Designing a minibinder against a DUF159 family protein from Ralstonia

Target sequence: MSGDTGVNPVPVDAIYEPCYESGRNVRHKIWIKGQTEFGIAGIWHTWTSPEGGPPRYAFAMLTLNADDHAIFKRMHKPTNPDGSPKEKRGVVMLARDKWDAWLSCRDPEVARIFLSLYPAELMDAEPAPANPKSGQPRTPPPASGDLF

Starting binder: GLPSEDEMREMLRFIVSGFSSRMIMYGFGLVLEYMEEEGISDPRILMYAWYLLMKRLYDRGVYDDDEITYEELRRRLRDVMREVLEEAEEEARQ

Here is the predicted structure of the unmutated complex.
Amino acid sequence: MSGDTGVNPVPVDAIYEPCYESGRNVRHKIWIKGQTEFGIAGIWHTWTSPEGGPPRYAFAMLTLNADDHAIFKRMHKPTNPDGSPKEKRGVVMLARDKWDAWLSCRDPEVARIFLSLYPAELMDAEPAPANPKSGQPRTPPPASGDLF
Amino acid sequence: GLPSEDEMREMLRFIVSGFSSRMIMYGFGLVLEYMEEEGISDPRILMYAWYLLMKRLYDRGVYDDDEITYEELRRRLRDVMREVLEEAEEEARQ
């Protein structure tokens, strides 16, 4: 394990993933029933590169195999480019009442207890357009050099 | 100035809930790469530049593309990356 590791849920009201059940990408909204806010398990950490130089920051979302998860197995393409079945991954979601325990966990073995996919029967998913730009505290300047 | 703690939390919420995990990590990696090239290490500049980049991707509908590669994204965003870093550094001086 590299240097410092932060354990910090990211509060959201939903997450979004592409769903190809129809044969094309249809964006899907995914959430926990009855919760207006839940946490996404993410890790901030810092380490010094083997080449030296300034400390680096990394962010990673925690994912787990979701081949048997009724919601997450529906997301992304069903097959790899070679036609073989694609492993499905799900994002680790933390109900609001677990945030304090997650944030205060100092023991890596205890932290692993939180590493499970939220029960699909307590979740929902539906086709949805792009999320509104709520929660954007500042208007970015207009792009120059056009993105695409 | 640079975002407050409350503003950074809302920026992170936008990023995490607005994109697929692949695009989140690609955007983060690009900002880090450019910051390293410029010798910038302030994490508040990182957060704000990352937000500015992801906002531009979102406005263009580039938030859950399973086909784009990191290298293609890097090539297409070179000018945008300079702009977002320049803005974040300017805010840091205020």

The structures and binding effects described here are computed, not measured, and would need to be confirmed by experiment.

The first mutant combines M25V in the binder's helix 2 with Y58Q in helix 3. Predicted affinity following these swaps turns out lower than that of the starting design. One shortens and branches a flexible side chain, and the other removes an aromatic ring. Neither binder settles into a reliable pose, so contacts cannot explain the drop. The start remains the best design so far.

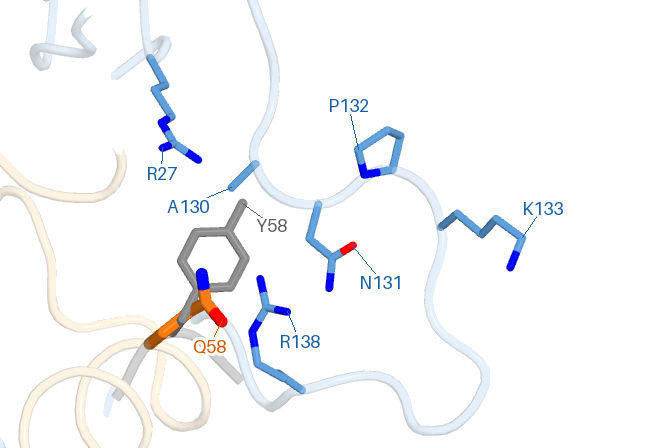
Y58Q near target Asn131 and Pro132, with the old side chain in gray, the new one in orange and target residues in blue. In every panel, a dashed line is a polar contact in that particular model; some don't hold up in repeat predictions, and the text doesn't count them.

The next mutant carries P43E and K55R, both in helix 3. Its affinity is estimated to be far higher than that of the start, and a well-defined pose appears. Binder Glu43 hydrogen-bonds to target Trp44, lies against that residue and Tyr57, and bonds to Tyr57 through its own backbone. Binder Arg55 rests on target Gln136 and Pro140. Glutamate offers a polar side chain and a backbone NH that proline lacks, which may help, though either swap could be responsible. Both are carried forward.

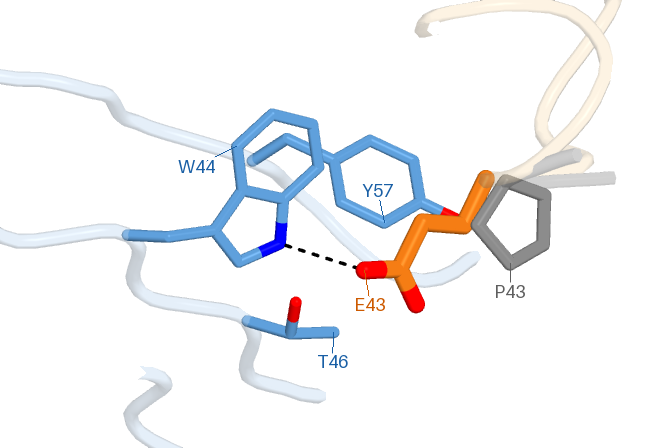
P43E beside target Trp44 and Tyr57.

Together, F28A, R60P, D64E and E87V are expected to lower affinity sharply, and the pose becomes uncertain. In the best design so far, binder Phe28 in helix 2 sits on target Trp44, Ala58 and Phe59, a hydrophobic patch that alanine could hardly cover. The binder's loop residue Asp64 touches target Pro18, hydrogen-bonds to Asn25 and forms a salt bridge with Arg27. Binder Arg60 and Glu87 contact target Leu147 and Pro141, respectively. Proline may also disrupt helix 3, so there are several plausible causes. The swaps are dropped.

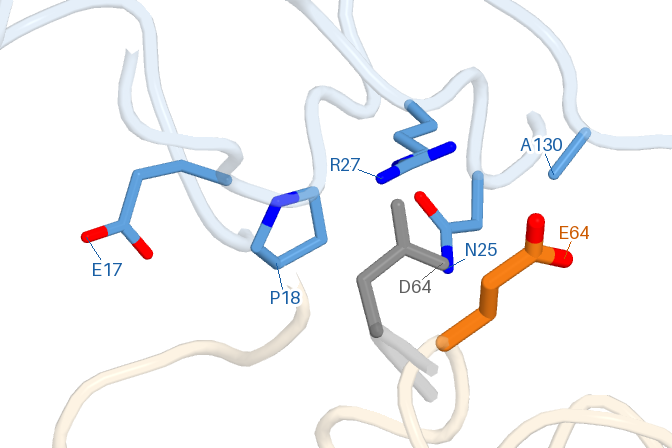
D64E near target Pro18, Asn25 and Arg27.

Predicted affinity following E43P and R60L, both in helix 3, turns out much lower, with no dependable pose. Restoring proline removes the binder glutamate that bonded to target Trp44 and Tyr57, while leucine replaces the arginine that lay on target Leu147. Arg55 is still present, so it cannot secure the pose in this setting. This hints that leaving proline behind mattered earlier, although R60L clouds the comparison. Neither swap is kept.

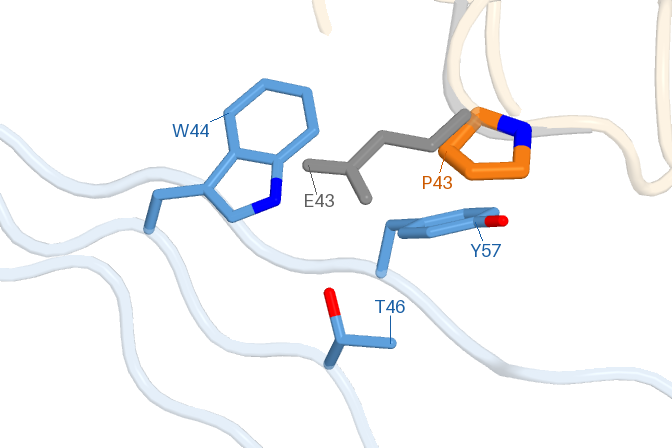
E43P near target Trp44 and Tyr57, with the mutant laid onto the earlier design's pose.

The mutant with F14Q and G18D in helix 1 has an estimated affinity below that of the best design so far. Binder Phe14 had no stable partner, whereas Gln14 reaches target Pro140. Binder Gly18 made a backbone hydrogen bond to target Arg27, whereas Asp18 pairs with Arg138. The binder shifts, gaining contacts at target Val12 and Glu17, but its Gly1 and Glu7 release target Arg138 and its Met11 leaves Pro137. The new salt bridge apparently fails to make up for this, and the mutant is set aside.

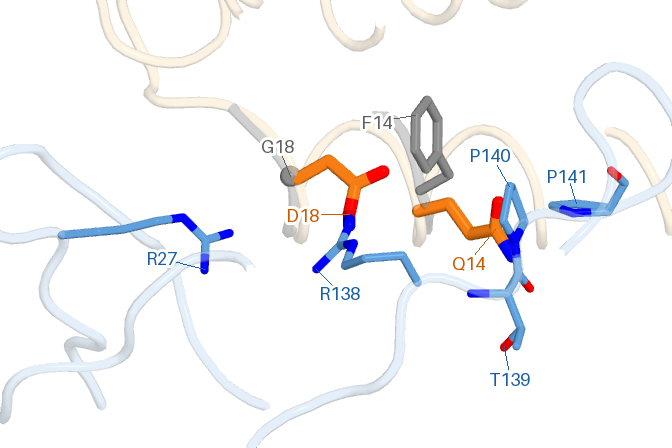
F14Q and G18D near target Arg27, Arg138 and Pro140, with the old binder laid onto the new pose.

Y51W and R56Y in helix 3, with L73K and E91R in helix 4, are expected to weaken binding. Binder Tyr51 lay on target Pro137 and hydrogen-bonded to the Arg138 backbone, while the bulkier tryptophan finds no lasting contact. Binder Arg56 bonded to the backbone of target Pro141 and touched Ala143, but tyrosine only grazes Leu147. E91R removes a salt bridge with target Arg138 and may introduce repulsion. Binder position 73 brushes target Phe148 either way. The pose shifts and loses the same helix 1 contacts, and none of the swaps is retained.

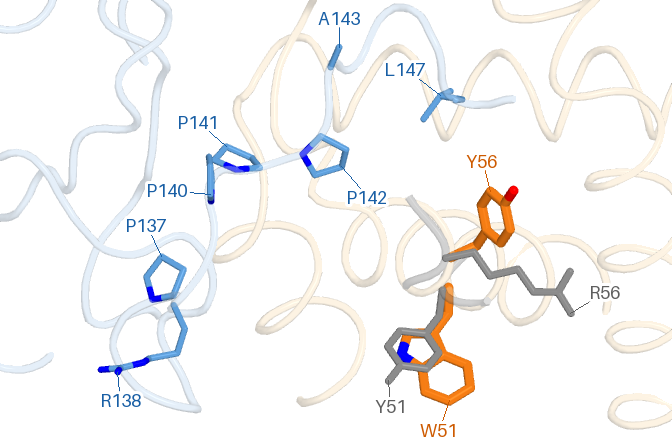
R56Y and Y51W along target Pro137, Arg138, Pro141 and Leu147.

Predicted affinity following E43D in helix 3 and D64W in a loop turns out lower. The shorter binder Asp43 stays on target Tyr57 and gains a salt bridge with Arg56, but loses Trp44. Binder Trp64 spreads across target Tyr16, Glu17, Pro18 and Arg27 and still bonds to Asn25, yet cannot pair with the arginine's charge. Helix 1 again leaves target Pro137 and Arg138. Broader packing does not seem to repay these losses, so the best design so far stands.

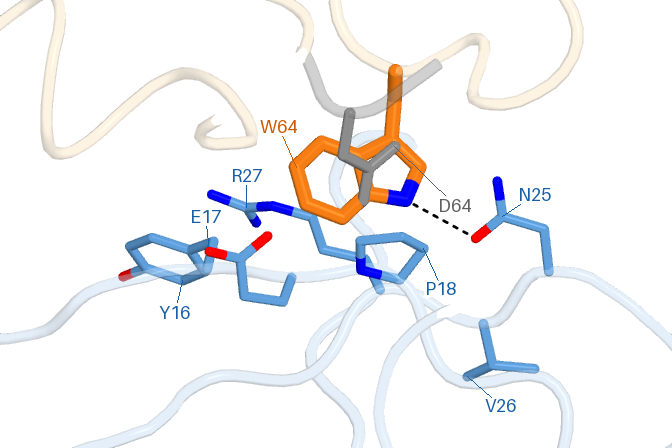
D64W against target Tyr16, Glu17, Pro18, Asn25 and Arg27.

A mutant bearing R13F, V16I, R56G and D66V is estimated to bind far more weakly than the best design so far, and cannot be placed reliably. In helix 1, binder Arg13 had bonded to the backbone of target Pro11 and paired with Glu37, while Val16 nestled against Val10, Ile40 and Met61. The binder's loop residue Asp66 had hydrogen-bonded to target His76 and the Lys77 backbone. Nonpolar side chains cannot make such bonds, and glycine removes the side chain that held target Pro141. Any of these changes could contribute, and all are discarded.

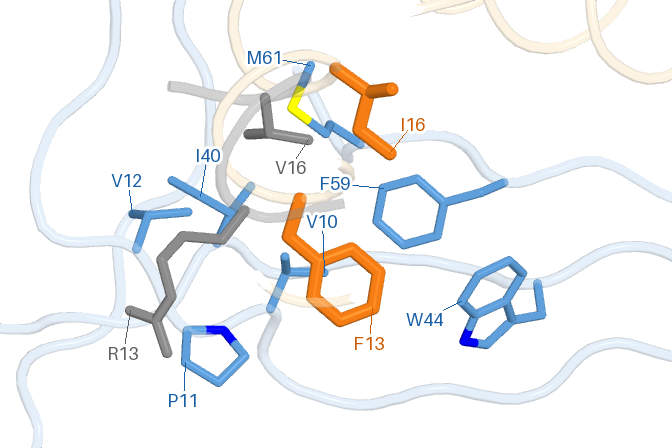
R13F and V16I near target Val10, Pro11, Ile40 and Met61.

F14Y in helix 1 and E83D in helix 4 are expected to reduce affinity greatly, leaving no trustworthy pose. Binder Phe14 had no persistent contact, and Glu83 hydrogen-bonded to the side chain and backbone of target Ser144. Aspartate has less reach and favors helices less, but the contacts do not readily explain so large an effect from such mild swaps. Neither is carried forward.

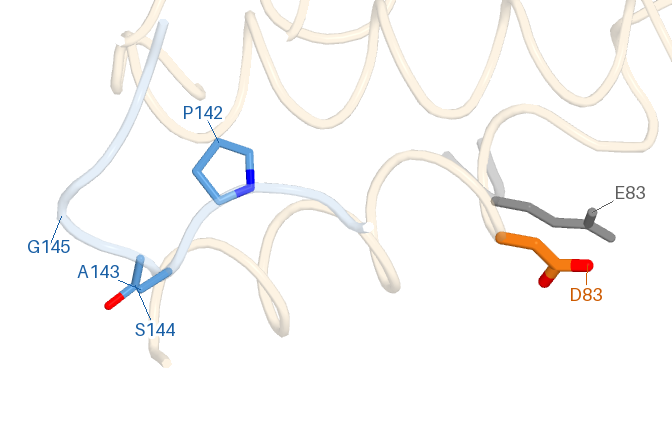
E83D near target Ala143 and Ser144.

Predicted affinity following F28L in helix 2 and the loop swap D64S turns out lower. Binder Leu28 touches only target Phe59, where the aromatic ring also covered Trp44 and Ala58. Binder Ser64 holds target Asn25 through a backbone bond but gives up Pro18 and the Arg27 salt bridge. Helix 1 gains some packing, while binder Glu43 loses its bond to target Trp44. Both replacements probably offer too little to their sites, and they are left out.

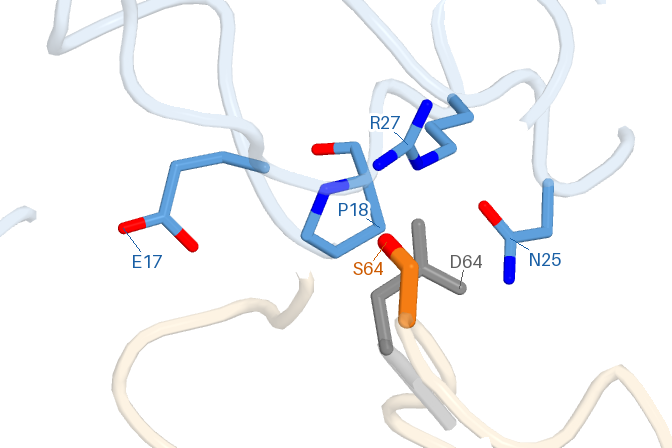
D64S near target Pro18, Asn25 and Arg27.

The mutant with L32W in helix 2 and Y63L in a loop is estimated to have less affinity than the best design so far. Binder Trp32 trades leucine's packing on target Tyr57 for a hydrogen bond to its backbone. Binder Leu63 touches target Arg27 and Ala130, as tyrosine did. These local changes explain little, but the pose shifts and helix 1 lets go of target Pro137 and Arg138, which may be the real cost. The swaps are not kept.

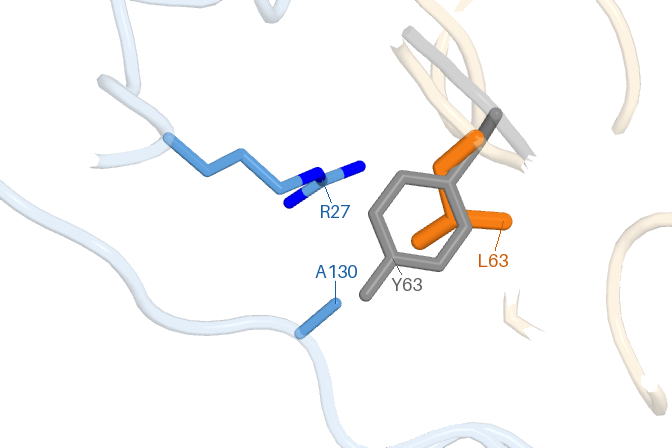
Y63L beside target Arg27 and Ala130.

M25I in helix 2 and L46M in helix 3 are expected to cut affinity steeply, and no clear pose remains. Binder Met25 had rested on target Phe59 and Ala60, and Leu46 on Trp44 and Tyr57. Both swaps preserve hydrophobicity, so side-chain shape may matter on this surface or within the binder's own fold. Their effects cannot be separated, and both are dropped.

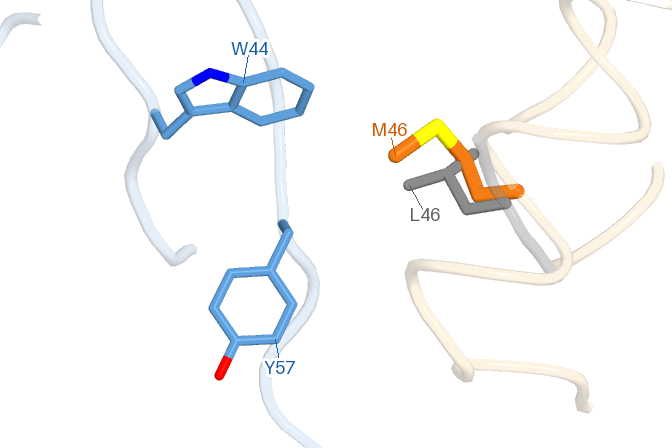
L46M beside target Trp44 and Tyr57.

Predicted affinity following M11Y, R13Y and F14L in helix 1, plus the loop swap D66Y, turns out far lower, without a settled pose. Binder Met11 had lain on target Pro137 and Arg138, while Phe14 had no regular partner. Tyrosines remove the charges of binder Arg13, which paired with target Glu37, and Asp66, which sat at His76 and Lys77. Lost polar anchors and added bulk are both plausible causes. The best design so far is unchanged.

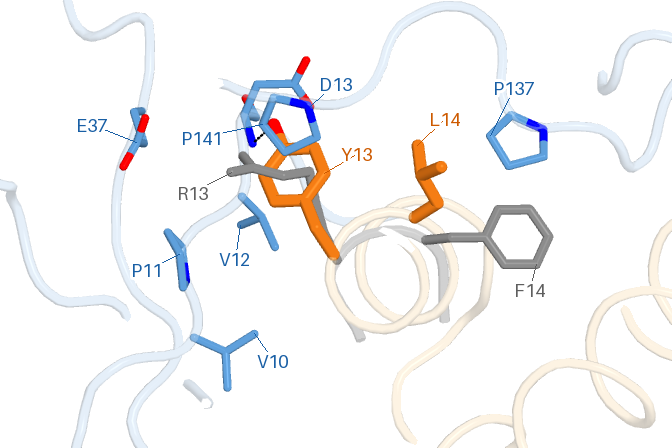
R13Y and F14L near target Pro11, Val12, Glu37 and Pro137.

The mutant with L32Q in helix 2 and E83A in helix 4 has an estimated affinity above that of the best design so far. Binder Gln32 keeps the packing on target Tyr57, extends it to Arg56 and hydrogen-bonds to the Tyr57 backbone. Trp32 made such a bond too, so combining it with packing may be what helps. Binder Ala83 only skims target Ser144, suggesting that the old bonds there are dispensable. Binder Val16 reaches target Phe59, while Met25 loses contact with Phe59 and Ala60. Both swaps are carried forward.

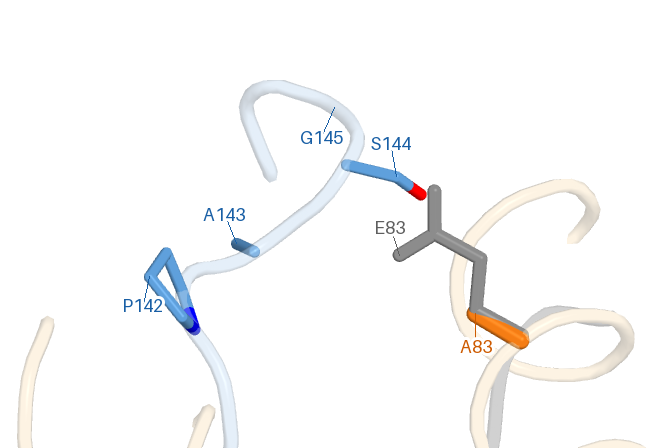
E83A near target Ala143 and Ser144.

G18T, S21T, E67D and A83E are together expected to raise affinity over the design carrying Gln32 and Ala83. In helix 2, binder Ser21 only grazed target Met61, Thr63 and Val91. Threonine sits against Met61 and Val91 and hydrogen-bonds to Glu17 through both side chain and backbone. Its added methyl plausibly suits this partly nonpolar site, although the swap is not tested alone. Binder Thr18 keeps the backbone bond to target Arg27, Asp67 keeps the salt bridge with Lys77, and the restored Glu83 has no stable partner. Binder Met25 also returns to target Phe59. All four swaps are kept.

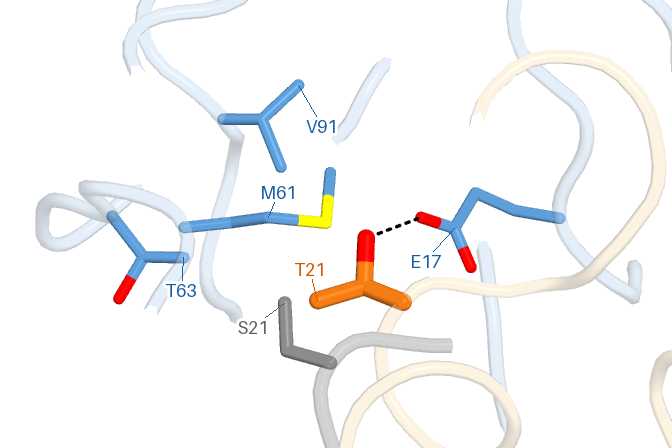
S21T among target Glu17, Met61, Thr63 and Val91.

This mutant is the best design overall, with a confidently modelled interface and predicted binding far stronger than the start's. It differs from the start by G18T, S21T, L32Q, P43E, K55R and E67D.

Final binder: GLPSEDEMREMLRFIVSTFSTRMIMYGFGLVQEYMEEEGISDERILMYAWYLLMRRLYDRGVYDDDDITYEELRRRLRDVMREVLEEAEEEARQ

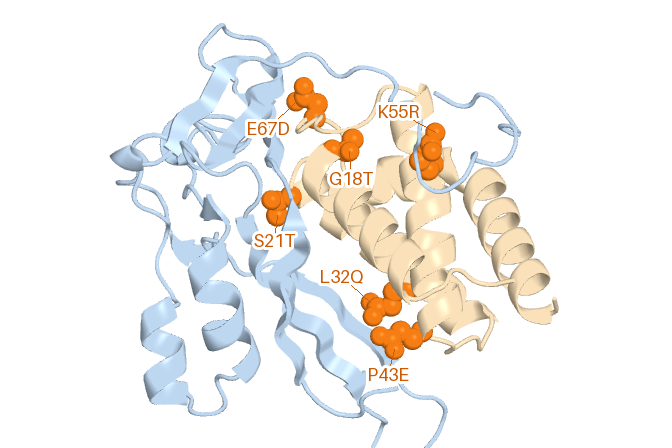
The whole final complex, with the target in pale blue, the binder in pale orange and side chains that differ from the start as orange spheres.

The predictions favor a binder that covers the target's strands around Trp44, Tyr57, Phe59 and Met61 with well-fitted hydrophobic side chains: an aromatic Phe28, supported by Val16, Met25, Leu46 and Trp50. Around this patch they favor residues that can both pack and hydrogen-bond, namely Thr21 at target Glu17, and Gln32 and Glu43 near target Tyr57. Charged and polar anchors complete the interface, with binder Arg13 at target Glu37, Asp64 at Asn25 and Arg27, Asp66 at His76, and an acidic residue 67 at Lys77. Binder Gly1, Glu7, Met11 and Tyr51 hold the target's Pro137 and Arg138 loop.

The predictions disfavor proline at binder position 43, smaller side chains at 28, branched ones at 25, uncharged replacements at 13, 64 and 66, and shifts that pull helix 1 off target Arg138. Because every mutant combines swaps, these preferences are inferences from groups of changes.